Student: The target is the Pseudomonas DNA repair protein RadC, or possibly one domain of it: MNLSPSRISCTWPHVLARKRFCRGLPFTGISDVFVYLQTLIADYEYKVFSMIFLDSRHRSIAYRRLFTGTIDQVTVPPREIIKAALEHNAAAVILVHNHPSGDPEPSECDFGLTDELSSALNLVGIRTLDHIIVATEGCVSLAERGYFKSLSTG

The starting minibinder is: MSEEDERIIQKFAEELDLSDEELEELREFAERDQEEFRNMNAAFELLSPDMDPTMKKGFKRRLLYIIRQ

Modelled complex:
Amino acid sequence: MNLSPSRISCTWPHVLARKRFCRGLPFTGISDVFVYLQTLIADYEYKVFSMIFLDSRHRSIAYRRLFTGTIDQVTVPPREIIKAALEHNAAAVILVHNHPSGDPEPSECDFGLTDELSSALNLVGIRTLDHIIVATEGCVSLAERGYFKSLSTG
Amino acid sequence: MSEEDERIIQKFAEELDLSDEELEELREFAERDQEEFRNMNAAFELLSPDMDPTMKKGFKRRLLYIIRQ
């Protein structure tokens, strides 16, 4: 008796990509992250701030959506960022947020937020590796734009 | 070691329940890398108004990781 002759393969890319992040897989290429993040948050009509937590070998530990805001802004308290990173035992992080406009170009506020949160995380020796801005038209990596090279002390 | 550094060390020992061995490691760290030690105190001060037991545990784990680098 053939009770289940075919199984439709799961087409839940959010589930598969979440499992990849939750399994501690290393991030070796930024483009792997862009497609995943666009699937997750590009379509929101309001700002969502998230983080990718990484271990000392830069393997992903978790992805967390942490704050939501208005169309134009989200409030991101530095103490809550440090708390979340400590809770996940992170050695490094990637900052993430979307632009509901669909245009991923960074604003002055985005640079200021990056500086503020990176400085706070640095107090506990947690390195911010990138800030990725996600929109329907594409993604921008501040690290690829050279932003974090100017923040380096070495 | 300064009086301020000693006060910070005692605060960490009490709030994070450091063992005698962990306390000695902390004293050595404070002398070896004063800047990083003071950064950890700045983070503690930012968190401390409402440090629940989970946050203290996470902070202690991070502190010891940094000390033992």

Tutor: Every structure and binding outcome here is computed, and none is measured.

Student: What happens with A42→L and D50→E together in the binder?

Tutor: Predicted binding is much weaker. Binder A42, in helix 3, originally rests against target L123, while loop residue D50 grazes target R79. With both side chains lengthened, no reliable pose emerges, and neither mutation can be blamed separately.

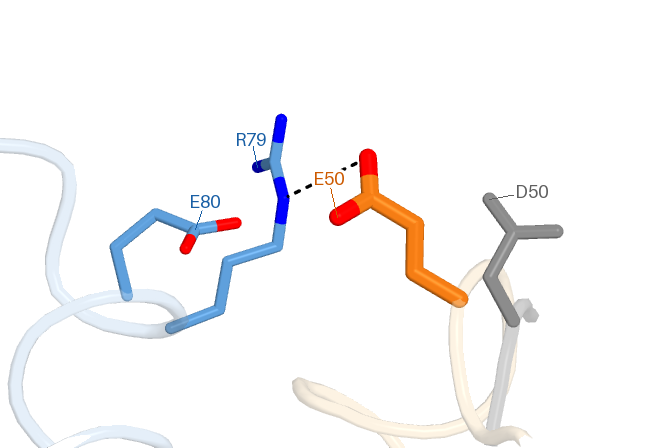
D50→E near target R79 and E80, with the old side chain gray, the new one orange and target residues blue. Dashes in these pictures mark polar contacts in a single prediction; a bond that most other predictions lack is treated as absent in the text.

Student: And A43→S, in helix 3?

Tutor: It gives much weaker predicted binding. The alanine sits against target L123, whereas the serine variant has no dependable placement. A hydroxyl may be costly to bury against a nonpolar side chain.

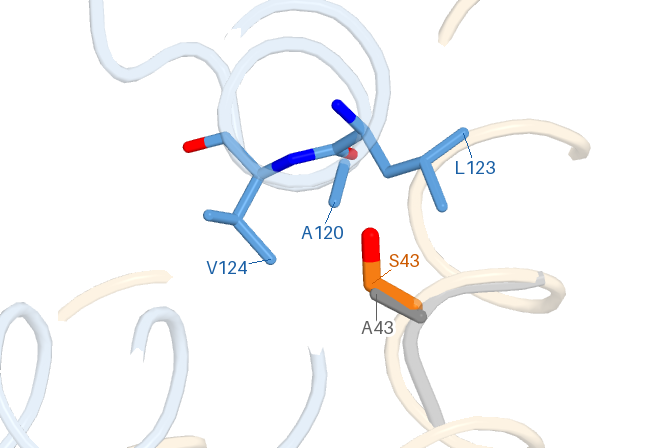
A43→S overlaid on the baseline pose, near target A120, L123 and V124.

Student: What does R62→M do in helix 4?

Tutor: Predicted binding weakens sharply, leaving the pose uncertain. Binder R62 lies against target L86 and hydrogen-bonds to the backbone of V124 and G125. Methionine offers a long nonpolar chain but cannot donate those bonds, which probably explains the loss.

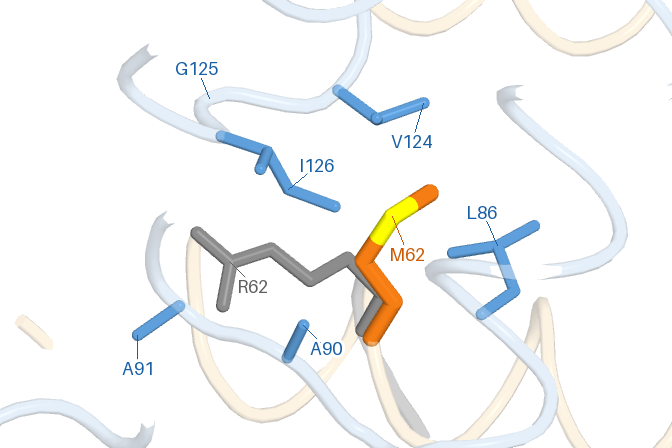
R62→M overlaid on the baseline pose, near target L86, V124 and G125.

Student: How about its neighbor, with R61→K?

Tutor: Binding is predicted to be weaker. Arginine hydrogen-bonds to target N89 and the backbone of L86. Lysine still touches N89 but loses those bonds, although a backbone hydrogen bond appears between binder M40 and target L123. Positive charge alone seems insufficient, so the starting design remains the baseline, our best so far.

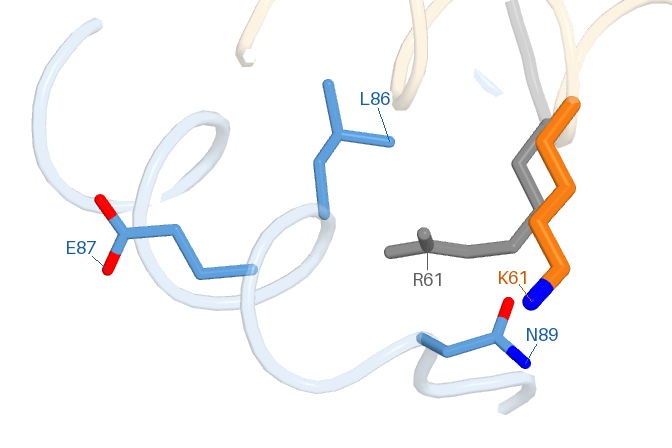
R61→K near target L86, E87 and N89.

Student: What about M40→N with L46→W, both in helix 3?

Tutor: The pair has much weaker predicted binding and no convincing pose. In the baseline, M40 covers target V124 and L46 leans on R79. Asparagine's polarity or tryptophan's bulk could be responsible.

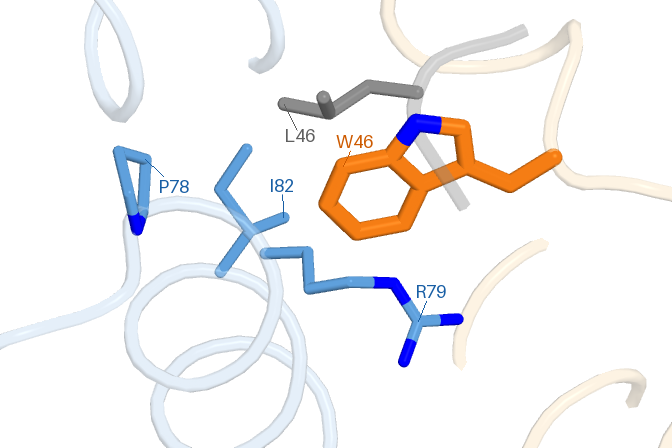
L46→W overlaid on the baseline pose, near target P78, R79 and I82.

Student: Suppose A43→V is combined with R62→M?

Tutor: Predicted binding is far weaker, with no settled pose. Valine adds a branch where alanine meets target L123, and methionine cannot make arginine's bonds to the target backbone. Since R62→M is damaging alone, this says little about valine.

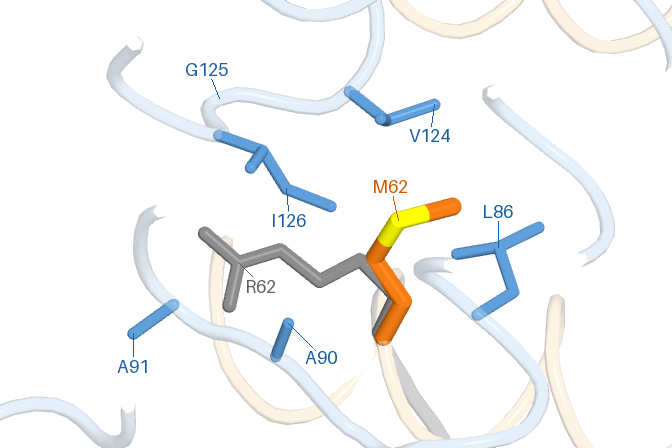
R62→M overlaid on the baseline pose, near target L86, V124 and G125.

Student: What does A42→E do?

Tutor: Predicted binding becomes much stronger, and this variant is the new baseline. Glutamate rests against target L123 just as alanine does, so that contact doesn't explain the gain. Its longer stem may cover the leucine better while the charged tip stays in water.

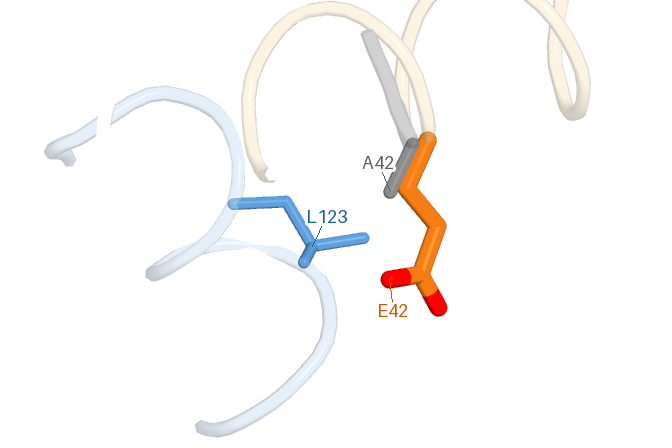
A42→E beside target L123.

Student: From there, what about M40→V and D50→W?

Tutor: Together they make predicted binding much weaker, and the pose becomes unreliable. In this baseline, binder D50 forms a salt bridge with target R79, which tryptophan cannot do. Valine also has less reach than methionine toward target V124. Either could matter.

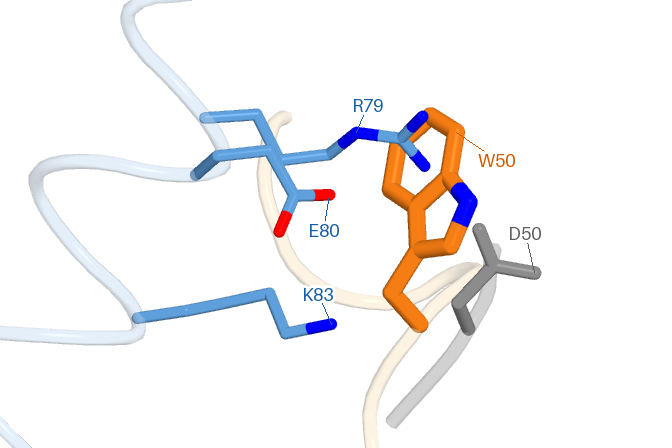
D50→W overlaid on the baseline pose, near target R79, E80 and K83.

Student: And N41→Y?

Tutor: Predicted binding is essentially unchanged, and the baseline keeps N41. Although the position is in helix 3, neither side chain makes a lasting target contact, which presumably leaves the ring little to contribute.

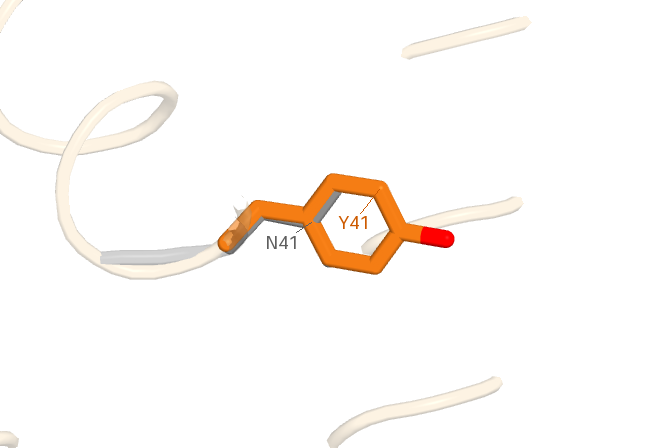
N41→Y, with no target residue close enough to draw.

Student: How does R61→I fare?

Tutor: Much weaker binding is predicted. Isoleucine only brushes target N89, with none of arginine's hydrogen bonds to that residue or the L86 backbone. Taken with lysine, this suggests the site needs arginine's reach and broad hydrogen-bonding head.

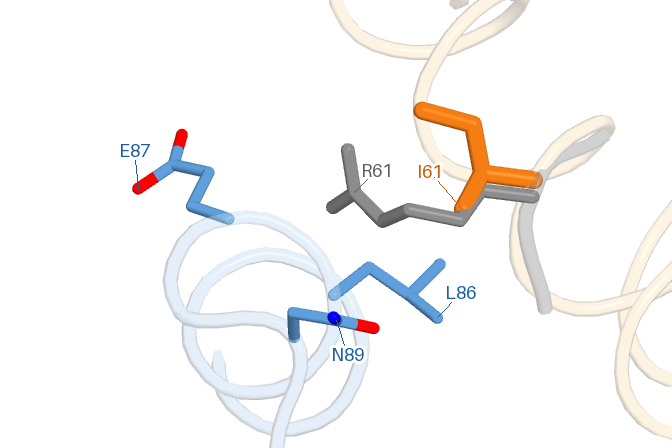
R61→I near target L86, E87 and N89.

Student: What about A43→I?

Tutor: Predicted binding is far weaker, and no trustworthy pose remains. Isoleucine is nonpolar like alanine, but the space against target L123 may be too tight for a branched side chain.

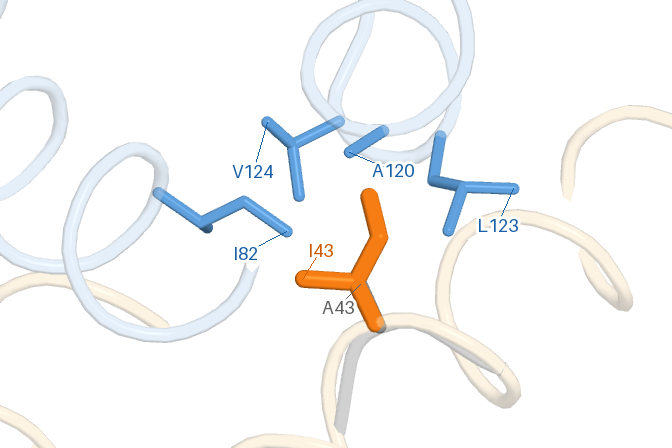
A43→I overlaid on the baseline pose, near target I82, L123 and V124.

Student: And F59→L, in helix 4?

Tutor: That greatly weakens predicted binding. Leucine still meets target L86, as phenylalanine does, but binder L47 loses contact with target K83. The larger ring may help hold the neighboring helices in register against the target.

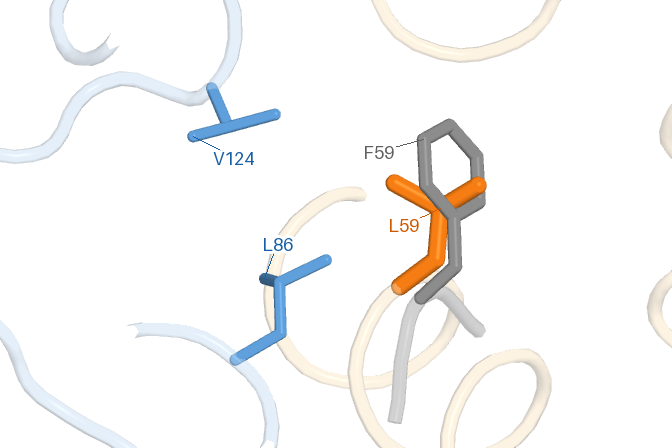
F59→L near target L86 and V124.

Student: What happens with L47→Y?

Tutor: The prediction is much weaker binding, without a credible pose. Binder L47, in helix 3, nestles against target I82, R79 and K83. Arginine and lysine have nonpolar stems that suit leucine, whereas tyrosine's long, rigid ring probably crowds them.

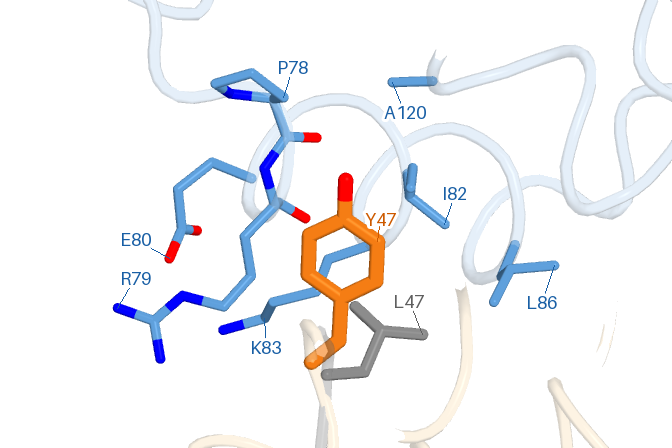
L47→Y overlaid on the baseline pose, near target R79, I82 and K83.

Student: How about A43→R?

Tutor: Predicted binding is again much weaker, with the placement unresolved. Arginine puts bulk and charge where a methyl group meets target L123. Alongside serine and isoleucine, it points to a site that wants something both small and nonpolar.

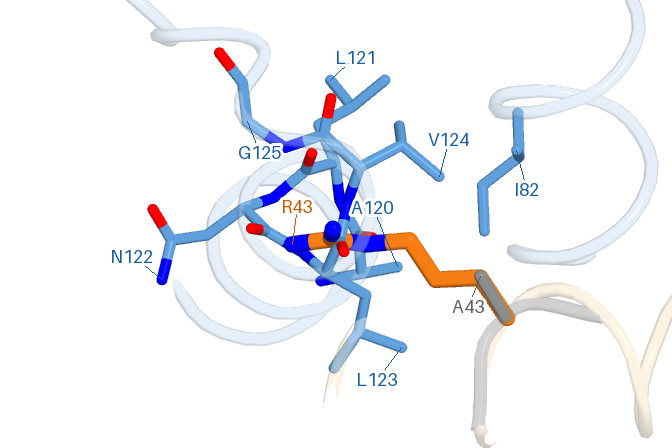
A43→R overlaid on the baseline pose, near target I82, L123 and V124.

Student: And L46→E?

Tutor: This variant has far weaker predicted binding and no clear pose. Binder L46 only skims target R79 and I82 in this baseline, so its contacts hardly account for such a loss. Glutamate could in principle pair with R79, but a charge may be unwelcome beside I82.

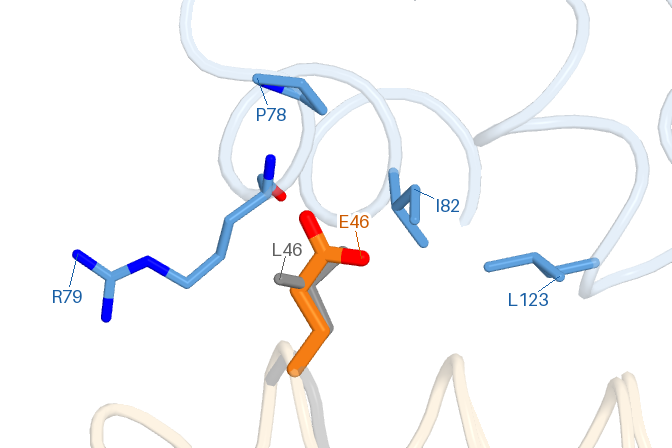
L46→E overlaid on the baseline pose, near target R79, I82 and L123.

Student: What do E42→Y and F59→Y do together?

Tutor: Predicted binding is much weaker, and the pose is in doubt. One mutation replaces the glutamate against target L123 with a ring, and the other adds a hydroxyl to the ring against L86. Their effects can't be separated.

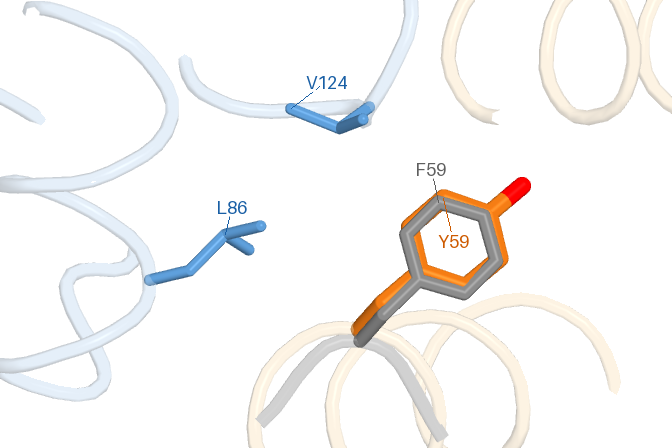
F59→Y near target L86 and V124.

Student: And E42→R with A43→G?

Tutor: They yield much weaker predicted binding. Arginine keeps the contact with target L123, but glycine only grazes L123 and V124. Binder F59 gains contact with target V124, and R62 with A91 and I126. Meanwhile, binder L47, M55 and I66 lose target K83, E87 and V124, respectively. The charge reversal, the missing methyl or glycine's poor helix support could be behind the shift.

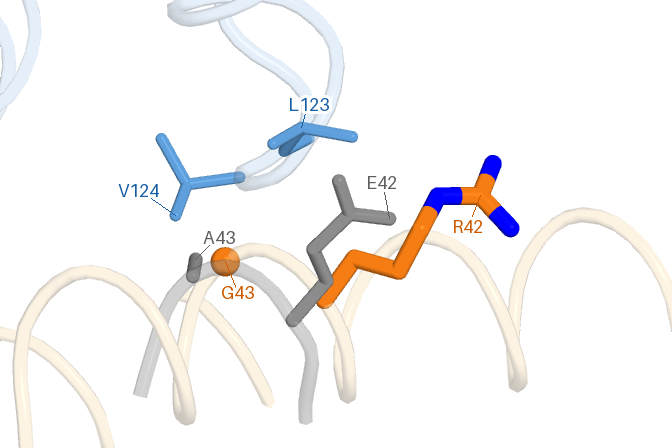
E42→R and A43→G near target L123 and V124.

Student: What about E36→M with D52→N?

Tutor: Predicted binding is stronger, so both enter the baseline. In helix 3, E36 has no consistent target contact, whereas methionine reaches V124. Loop position 52 has none before or after, and binder M55 loses contact with target E87. The added nonpolar packing is a plausible cause, but both mutations also remove negative charge, and neither is tested alone.

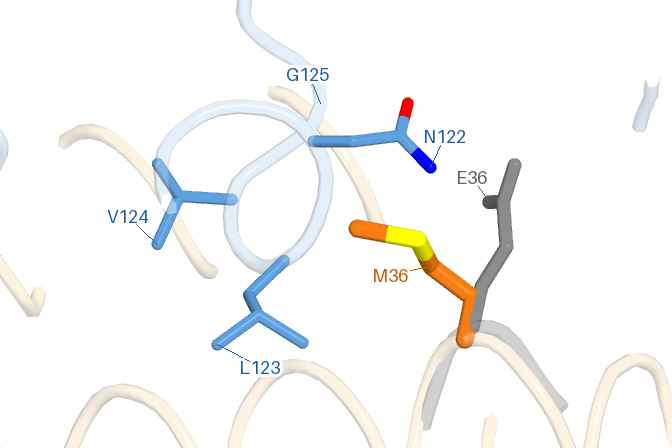
E36→M near target N122, L123, V124 and G125.

Student: And M40→F?

Tutor: Binding is predicted to be stronger, and the mutation is kept. Phenylalanine covers target V124 as methionine does, and its backbone now hydrogen-bonds to that of L123. Binder R62 also gains contact with target I126. The rigid ring may seat helix 3 more snugly.

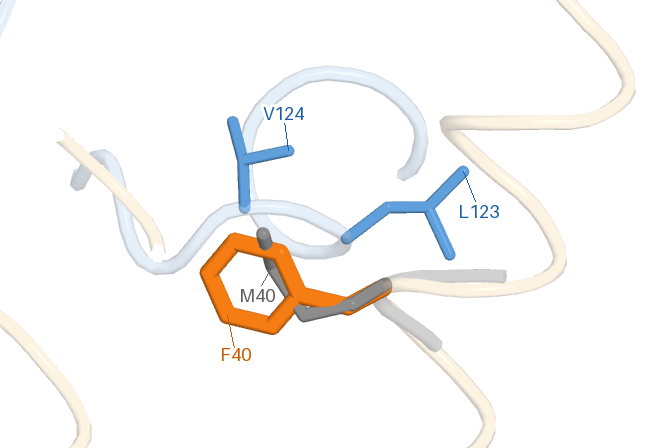
M40→F near target L123 and V124.

Student: Which design is best overall?

Tutor: The one carrying E36→M, M40→F, A42→E and D52→N, with a confidently modelled interface and much stronger predicted binding than the start: MSEEDERIIQKFAEELDLSDEELEELREFAERDQEMFRNFNEAFELLSPDMNPTMKKGFKRRLLYIIRQ

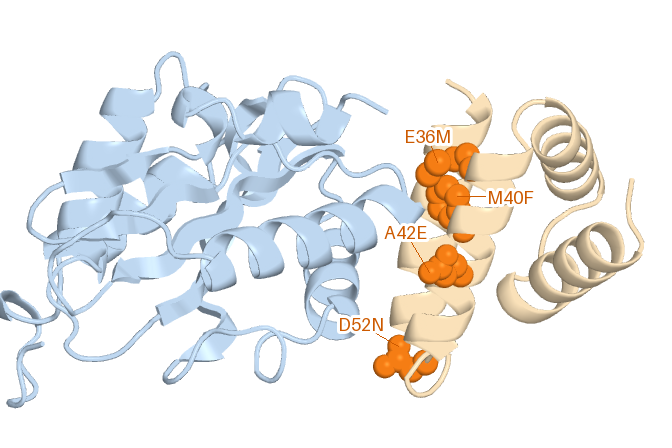
The final complex, with the target pale blue, the binder pale orange and side chains that differ from the start as orange spheres.

Student: So what does this target want from a binder?

Tutor: The predictions favor close coverage of target L123 and V124 by helix 3. Binder M36 and F40 supply nonpolar surface at V124, while N39, E42 and a small, nonpolar A43 meet L123. Leucines at binder positions 46 and 47 suit the stretch around target R79, I82 and K83, and M55 and F59 cover L86.

Polar contacts complete the modelled interface. Binder D50 forms salt bridges with target R79 and K83, despite the like charge of E80 nearby. Arginine is favored at 61, for target N89 and the L86 backbone, and at 62, for the backbone of V124 and G125.

The predictions argue against bulk or polarity at binder position 43, glutamate at 46, tyrosine at 47, shrinking F59 to leucine, and giving up the hydrogen bonds of either arginine.